# Reshaping a minibinder against a MoaD/ThiS family protein

The starting design was a helical minibinder of 63 residues that laid its first and third helices across the strands and neighboring loops of its target, a MoaD/ThiS family protein. Every structure and binding effect described here was computed, not measured.

Target sequence: MSDEEKAAVTLRLPSTLSAYSGGKSQISLRADTVEQLLALLAQQHPRVWERLCTEQGHVREHVKIFVNNEVISGHHGLKTSLKPGQEVIVLPATFGA

Starting design: SPPSSLMYIVERGIDAMQNPDVTEDEFRRYVRSLMDRSNLTERQKEKLLEVFLDFFREYRREQ

Here is the predicted structure of the unmutated complex.
């Protein structure tokens, strides 16, 4: 009964991001909140993280994050709890050029 | 055929946004039609449609 009880969730990456994950379309992570999930992403897939967050660690304007088909909203959305088996989808602000 | 997932709808929306001939009204109808082939509730569809439209507007403003 420890850190191993964190929620096992799937982070889904649209095709605009898979180049930054080494071609992965999804990443398995263990996190209790969206904020924790983004922190793990920064450690494990920094190039994906940089597409979603500023150098200061703030989520970029117009990035959309979906938890189990629901968009999380506002600054408080990062505290959204994650449950085992949920899917998180991230949509970057720009698709590049 | 199987119902559309949210990820499928996202990918189709990305493709549609990148076509400069697609208007906001055409995008709205297209995404709505994709969501109607999903297991999303009507409340979920309404909220997600607003999210997709906001994203479309931001993407086109950056063009």
């Amino acid at each position: 009964m420890s850190d191993e009880e964190k929620a096992a969730v799937t982070l889904r990456l649209p095709s605009t991001l898979s180049a930054y994950s080494g071609g992965k379309s999804q990443i398995s992570l263990r996190a209790d909140t969206v904020e924790q999930l983004l922190a793990l992403l920064a450690q494990q897939h920094p190039r994906v993280w940089e597409r979603l967050c500023t150098e200061q660690g703030h989520v970029r304007e117009h990035v959309k994050i979906f938890v189990n088909n629901e968009v999380i909203s506002g600054h408080h959305g990062l505290k959204t709890s994650l449950k085992p088996g949920q899917e998180v989808i991230v949509l970057p602000a720009t698709f590049g050029a | 055929s199987p119902p559309s997932s949210l990820m499928y709808i996202v990918e189709r929306g990305i493709d549609a946004m990148q076509n400069p001939d697609v208007t906001e009204d055409e995008f709205r109808r297209y995404v709505r039609s994709l969501m109607d082939r999903s297991n999303l509730t009507e409340r979920q569809k309404e909220k997600l449609l607003e999210v997709f439209l906001d994203f479309f507007r931001e993407y086109r403003r950056e063009q």

On the binder's first helix, Leu6, Met7 and Ile14 covered a largely nonpolar surface that included the target's Pro14, Phe66, Ile89 and Leu91, while binder Glu11 hydrogen-bonded to target Ser15. On the third helix, Leu48 and Val51 rested against target Phe66, and binder Phe55 and Tyr59 met target Phe95. Gln44 and Glu58 of that helix added hydrogen bonds to the target's Glu70 and His62.

This design served as the first baseline, meaning the best design so far, from which each mutant was made and against which it was judged.

## 1. V51A/E62Q

The double replacement V51A/E62Q was predicted to strengthen binding. In the middle of the third helix, the smaller Ala51 stayed against the target's Lys64 and Val71 but let go of Phe66. Near the binder's end, Gln62 settled against target Thr94, which the glutamate had only grazed. Binder Asp54 also reached the target's His62 and Lys64, so trimming the valine may have let the helix sit closer. Neither replacement could be credited separately, and both entered the baseline.

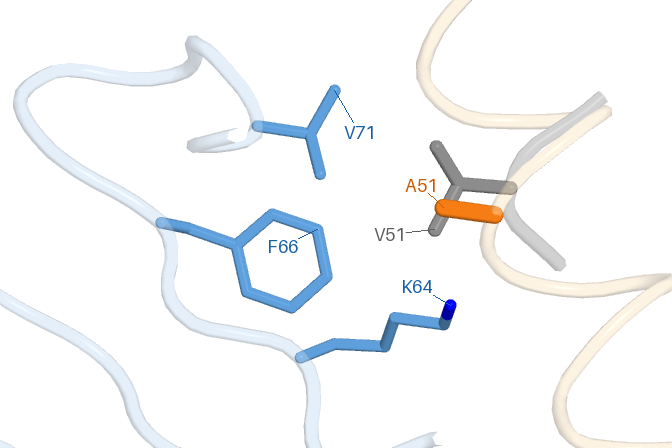
V51A beside target Lys64, Phe66 and Val71, with the old side chain in gray, the new one in orange and target residues in blue. The close-ups each come from a single predicted structure, whose polar contacts are dashed; a bond that most other predictions lack is treated as absent in the text.

## 2. Q18F/Q62N

Q18F/Q62N was computed to be unfavorable. On the first helix, Phe18 kept the glutamine's contact with target Phe95 and added Thr16, but the binder's Ile14 lost Thr16 and its Phe55 lost Phe95. The shorter Asn62 hardly reached target Thr94. Either competition from the new ring or the loss of reach could have been responsible, and the baseline stood.

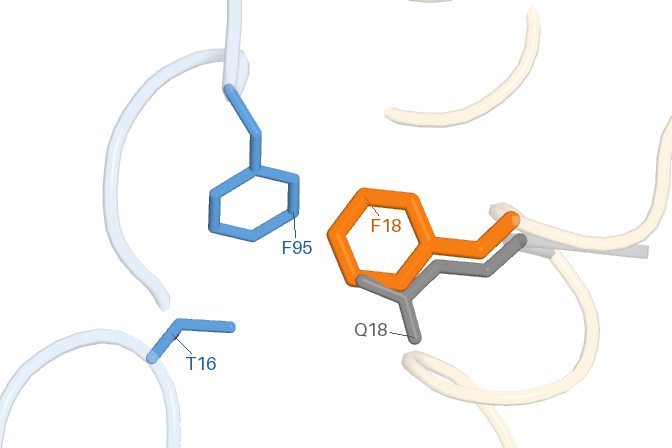
Q18F with the target's Thr16 and Phe95.

## 3. I14Y

A large reduction in affinity was expected from I14Y. Ile14, on the first helix, had nestled among the target's Pro14, Thr16, Leu91 and Phe95, whereas tyrosine held on to only Pro14 and Thr16. A long ring with a polar tip apparently could not fill the space as a compact, branched side chain did. Isoleucine stayed.

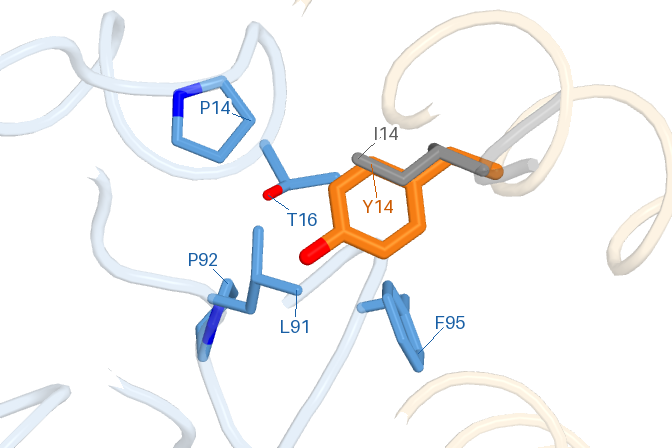
I14Y among target Pro14, Thr16, Leu91, Pro92 and Phe95.

## 4. E11F/E58L

The E11F/E58L mutant was predicted to weaken binding severely. In the baseline, binder Glu11 hydrogen-bonded to both the backbone and side chain of target Ser15, and binder Glu58 to target His62. The mutant could not be placed reliably on the target, so its contacts were unknown. Nonpolar side chains could not have supplied those bonds, a plausible cause, though the two losses were not separated. Both glutamates remained.

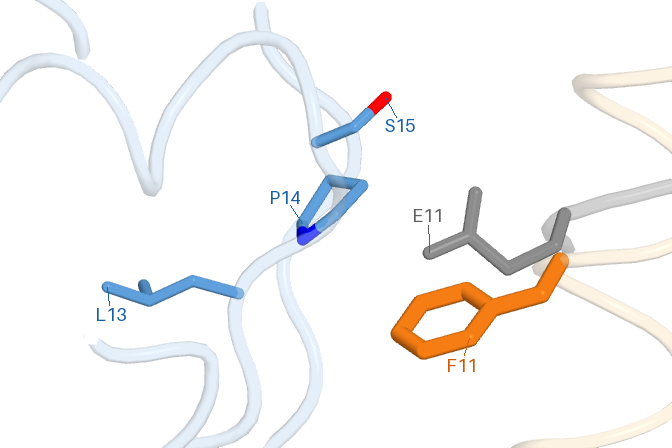
E11F near target Leu13, Pro14 and Ser15.

## 5. M7Y/Q18I

With M7Y/Q18I, both on the first helix, predicted binding was essentially unchanged. Tyr7 kept the methionine's contacts with target Arg12 and Ile89 and exchanged Pro14 for Leu13, whose backbone it hydrogen-bonded. Ile18 lost the glutamine's contact with target Phe95. The gains and losses may have canceled, or each may have mattered little. Neither replacement was kept.

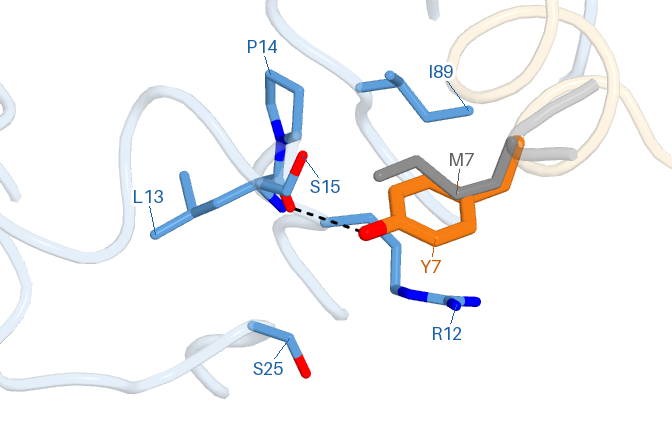
M7Y with nearby target residues, including Arg12, Leu13, Pro14 and Ile89.

## 6. M17L

M17L was expected to enhance affinity, and it joined the baseline. Met17, on the first helix, had touched target Phe95, while leucine made no lasting contact with the target. Nearby, binder Val10 took over from Ile14 in touching target Pro14. These contacts did not explain the gain. Leucine, being less flexible and well suited to helices, may have steadied the binder itself.

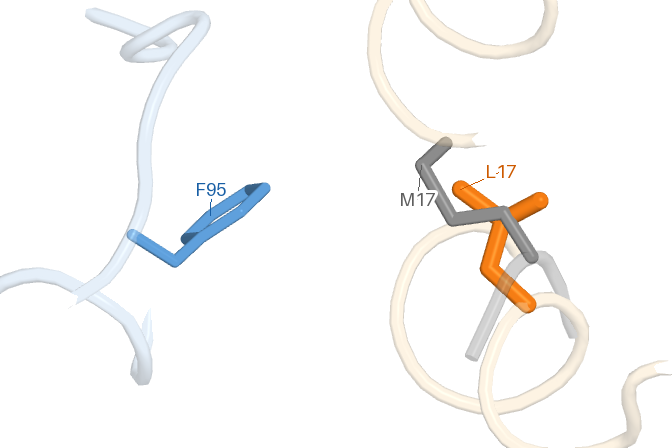
M17L and the target's Phe95.

## 7. Q44R

Q44R was computed to be neutral. Early in the third helix, arginine turned the glutamine's hydrogen bond with target Glu70 into a salt bridge. The binder's amino terminus gained hydrogen bonds to target Arg12 and Glu87, but other contacts lapsed, including that of binder Ile14 with target Leu91. Pairing charges costs them some hydration, which may have offset the attraction. The baseline kept Gln44.

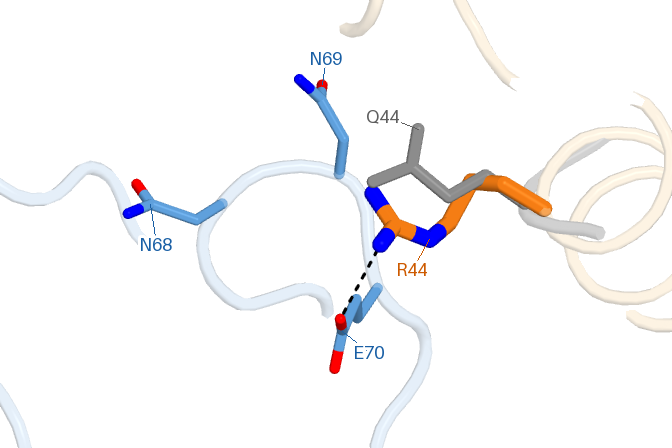
Q44R beside target Asn68, Asn69 and Glu70.

## 8. F55V

Little change in affinity was expected from F55V. Phe55, on the third helix, had leaned against the target's Leu91 and Phe95, and valine touched Leu91 and Lys64 instead. Binder Phe52 also came into contact with target Leu91, suggesting that a neighbor could make up for the missing ring. The replacement was not adopted.

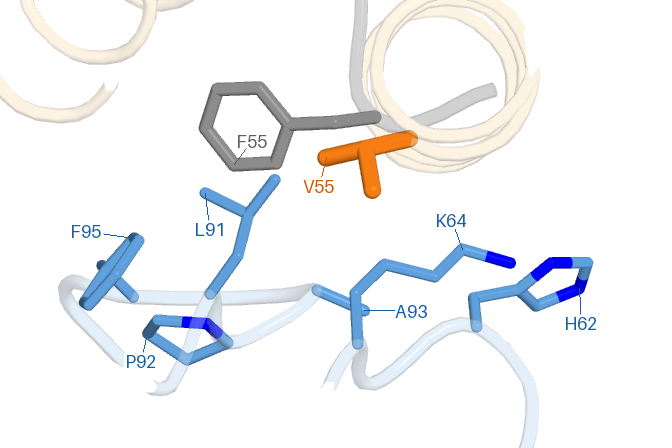
F55V with target residues including Lys64, Leu91 and Phe95.

## 9. L48N

The replacement L48N was predicted to strengthen binding. Leu48, on the third helix, had simply rested on target Phe66. Asparagine preserved that contact and added hydrogen bonds to the backbone of target Asn69 and Val71. Alongside it, the binder's Arg43 and Lys47 formed salt bridges with target Glu70, while binder Gln44 lost its hydrogen bond there.

A short amide can both donate and accept hydrogen bonds, which probably suited the exposed backbone of this target loop in a way leucine could not. Asn48 became part of the baseline.

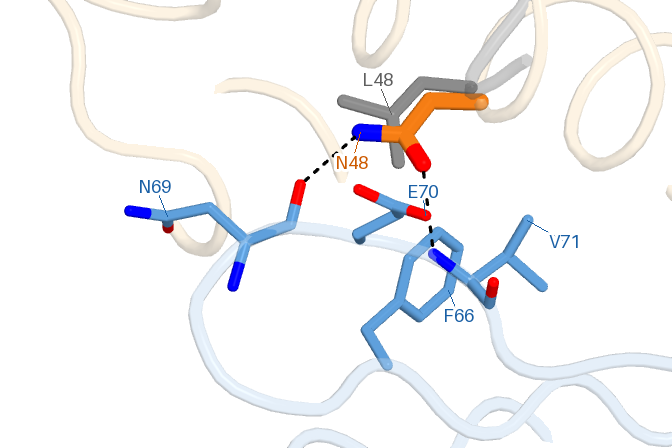
L48N against target Phe66, Asn69, Glu70 and Val71.

## 10. F55V with Asn48 present

Repeated on the new baseline, F55V was again computed to be neutral. Valine gave up target Phe95, kept Leu91 and reached Lys64 and Ala93. Binder Phe52 once more picked up target Leu91, and binder Gln18 met target Phe95, consistent with neighbors sharing the work. Phe55 remained in place.

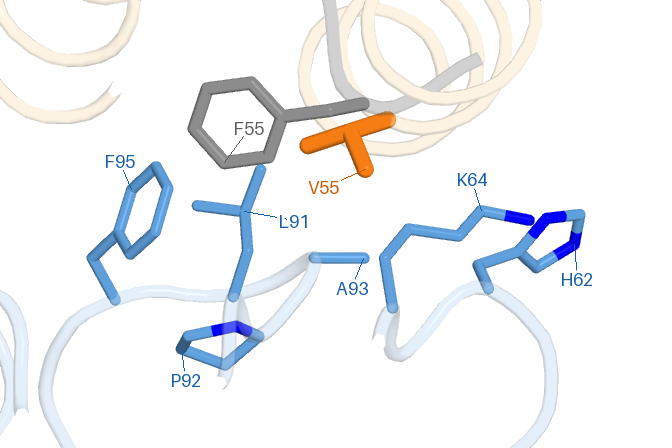
F55V near target Lys64, Leu91, Ala93 and Phe95.

## 11. L6Y

L6Y was expected to reduce affinity and was set aside. Early in the first helix, tyrosine touched the same target residues as leucine had: Phe66, Asn69 and Ile89. Its partners alone therefore did not explain the result. On the third helix, however, Ala51 lost target Phe66 and binder Gln62 lost a hydrogen bond to the backbone of target Ala93, hinting that the bulkier ring had shifted the binder's seating.

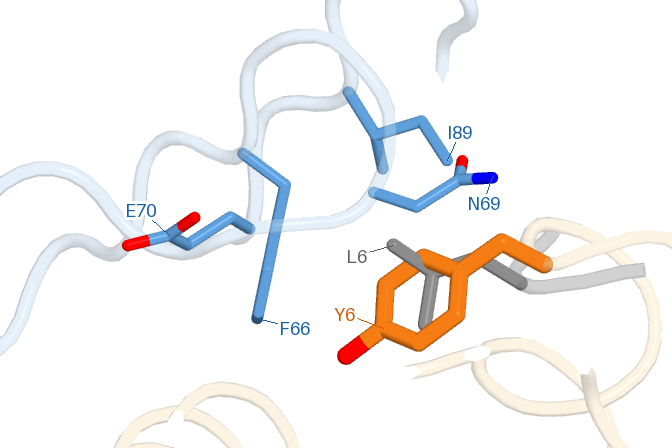
L6Y among target Phe66, Asn69, Glu70 and Ile89.

## 12. Q44H/Q62S

Together, Q44H/Q62S were predicted to weaken binding. At one end of the third helix, His44 stayed against target Glu70 and added a hydrogen bond to it. At the other, Ser62 lost the glutamine's bond to the backbone of target Ala93 and only brushed Thr94. Serine's short reach was a plausible cause, echoing Asn62 earlier, but neither had been tried alone. The baseline kept both glutamines.

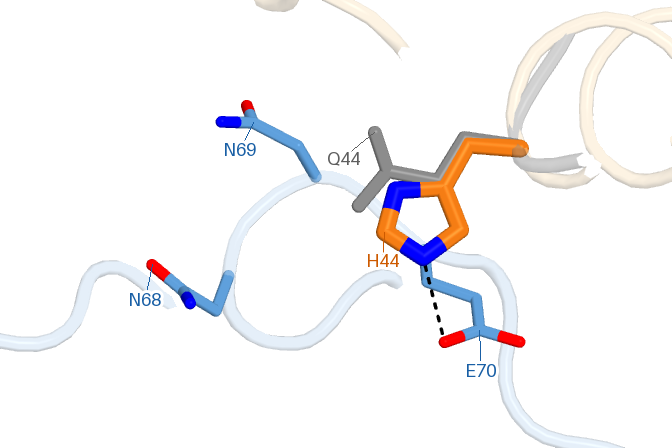
Q44H next to target Asn68, Asn69 and Glu70.

## 13. N48R

N48R was computed to be strongly unfavorable. Arginine touched and hydrogen-bonded to target Asn69, but it surrendered the asparagine's bonds to the loop backbone and its contact with target Phe66. The salt bridge from binder Arg43 to target Glu70 also disappeared. Polarity alone was evidently not enough here, and the site seemed to need an appropriate length and geometry. Asn48 was retained.

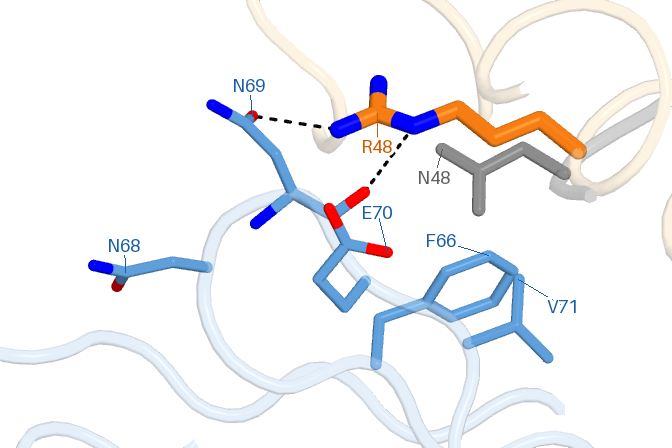
N48R with target Phe66 and the loop from Asn68 to Val71.

## 14. E11L/N48I

For E11L/N48I, affinity was expected to fall sharply. Leu11 no longer engaged the target, abandoning the glutamate's hold on target Pro14 and Ser15. Ile48 still touched target Phe66 but could not hydrogen-bond to the backbone of Asn69 and Val71. Each contacting helix thus lost a polar anchor, which probably accounted for the drop, although their shares were unknown. The mutant was dropped.

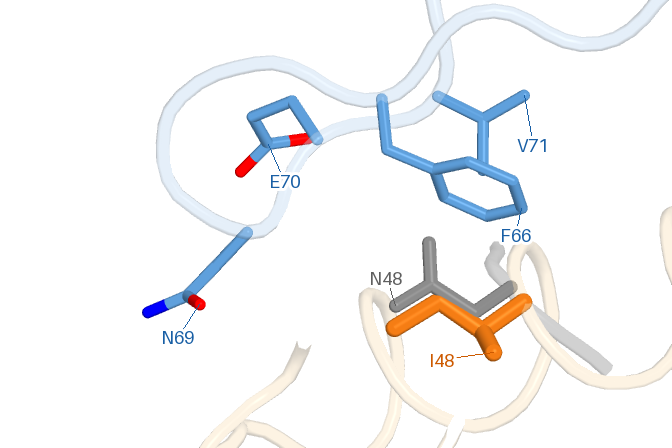
N48I beside target Phe66, Asn69, Glu70 and Val71.

## 15. N48M/F55R

N48M/F55R was predicted to weaken binding greatly. Met48 lay against the target's Phe66, Asn69 and Val71 without the asparagine's backbone bonds. Arg55 kept the phenylalanine's partners, spread to target His62 and Lys64, and hydrogen-bonded to the backbone of Pro92 and Ala93. Binder Lys47 lost its salt bridge to target Glu70.

The broader contact did not pay. The missing bonds at position 48, a positive charge placed near target Lys64, or both may have outweighed it, and the baseline was unchanged.

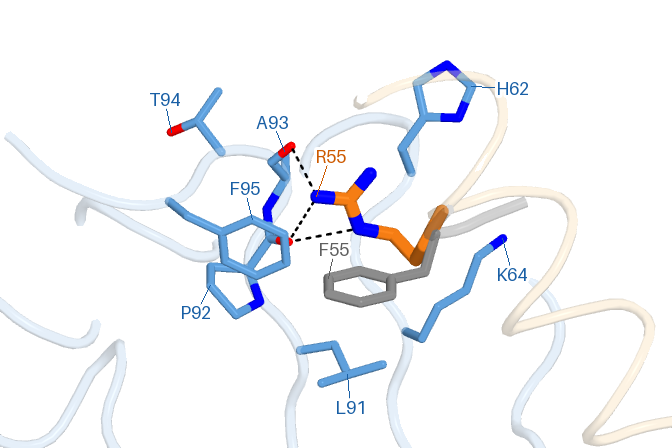
F55R with target His62, Lys64 and the stretch from Leu91 to Phe95.

## 16. K47M

K47M left expected affinity about where it was. On the third helix, methionine gave up the lysine's salt bridge with target Glu70 but still lay against that residue and added Val71. The nonpolar contact may have compensated, or the bridge may have been worth little with binder Arg43 already paired to Glu70. Lysine stayed in the baseline.

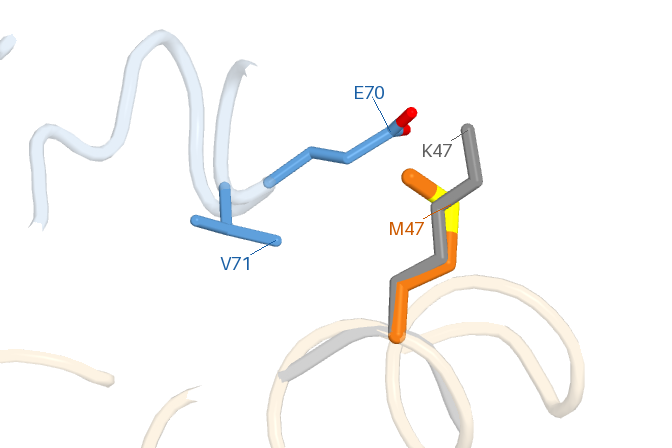
K47M alongside target Glu70 and Val71.

## 17. F55A

F55A was computed to make no appreciable difference. Where phenylalanine had sat against target Leu91 and Phe95, alanine only skimmed Lys64 and Leu91. Binder Phe52 again met target Leu91, and binder Gln18 met target Phe95. As with valine, the ring appeared dispensable, but its removal offered no advantage and was not carried forward.

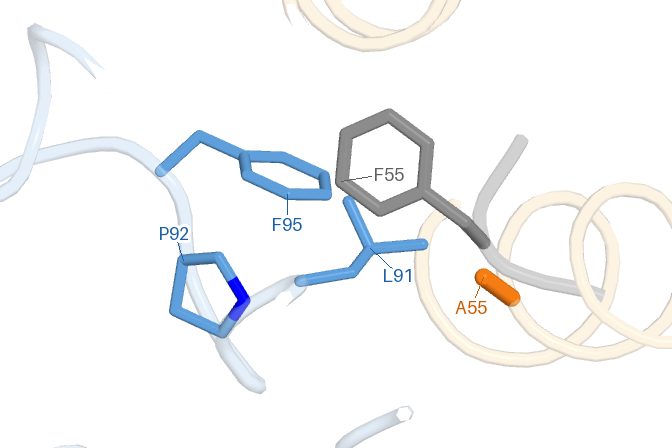
F55A near target Leu91, Pro92 and Phe95.

## The resulting design

The best design overall was mutant 9, which carried M17L/L48N/V51A/E62Q relative to the start. It was predicted to bind far more strongly than the starting design, and its interface was modelled with confidence.

Final design: SPPSSLMYIVERGIDALQNPDVTEDEFRRYVRSLMDRSNLTERQKEKNLEAFLDFFREYRRQQ

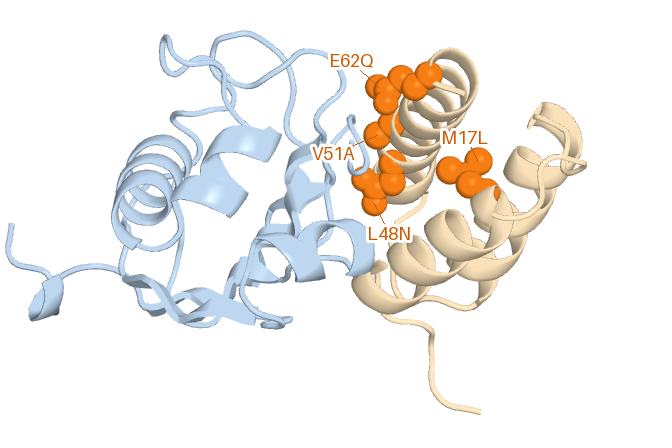
The whole final complex, with the target in pale blue, the binder in pale orange and the side chains that differ from the start as orange spheres.

## What this target wanted from a binder

The predictions favored compact nonpolar side chains over the target's strands, with well-placed hydrogen bonds to its backbone. The clearest case was asparagine at binder position 48, which touched target Phe66 while bonding to Asn69 and Val71. On the first helix, they favored leucine at 6 and isoleucine at 14 over tyrosine. Glutamate at 11, facing target Ser15, also appeared important, although it was only ever replaced alongside another residue.

Alanine at binder position 51 and glutamine at 62 were favored as a pair, and leucine at 17 helped without a lasting target contact. Other binder positions were more forgiving: 44 accepted arginine, 47 methionine, and 55 valine or alanine, with little predicted change.

The changes to avoid, by these predictions, were tyrosine at binder positions 6 or 14 and arginine at 48. Paired replacements also cautioned against nonpolar residues at 11, 48 or 58 and shorter side chains at 62. An extra salt bridge or a wider footprint did not by itself raise predicted affinity, which seemed to depend more on each side chain fitting its site.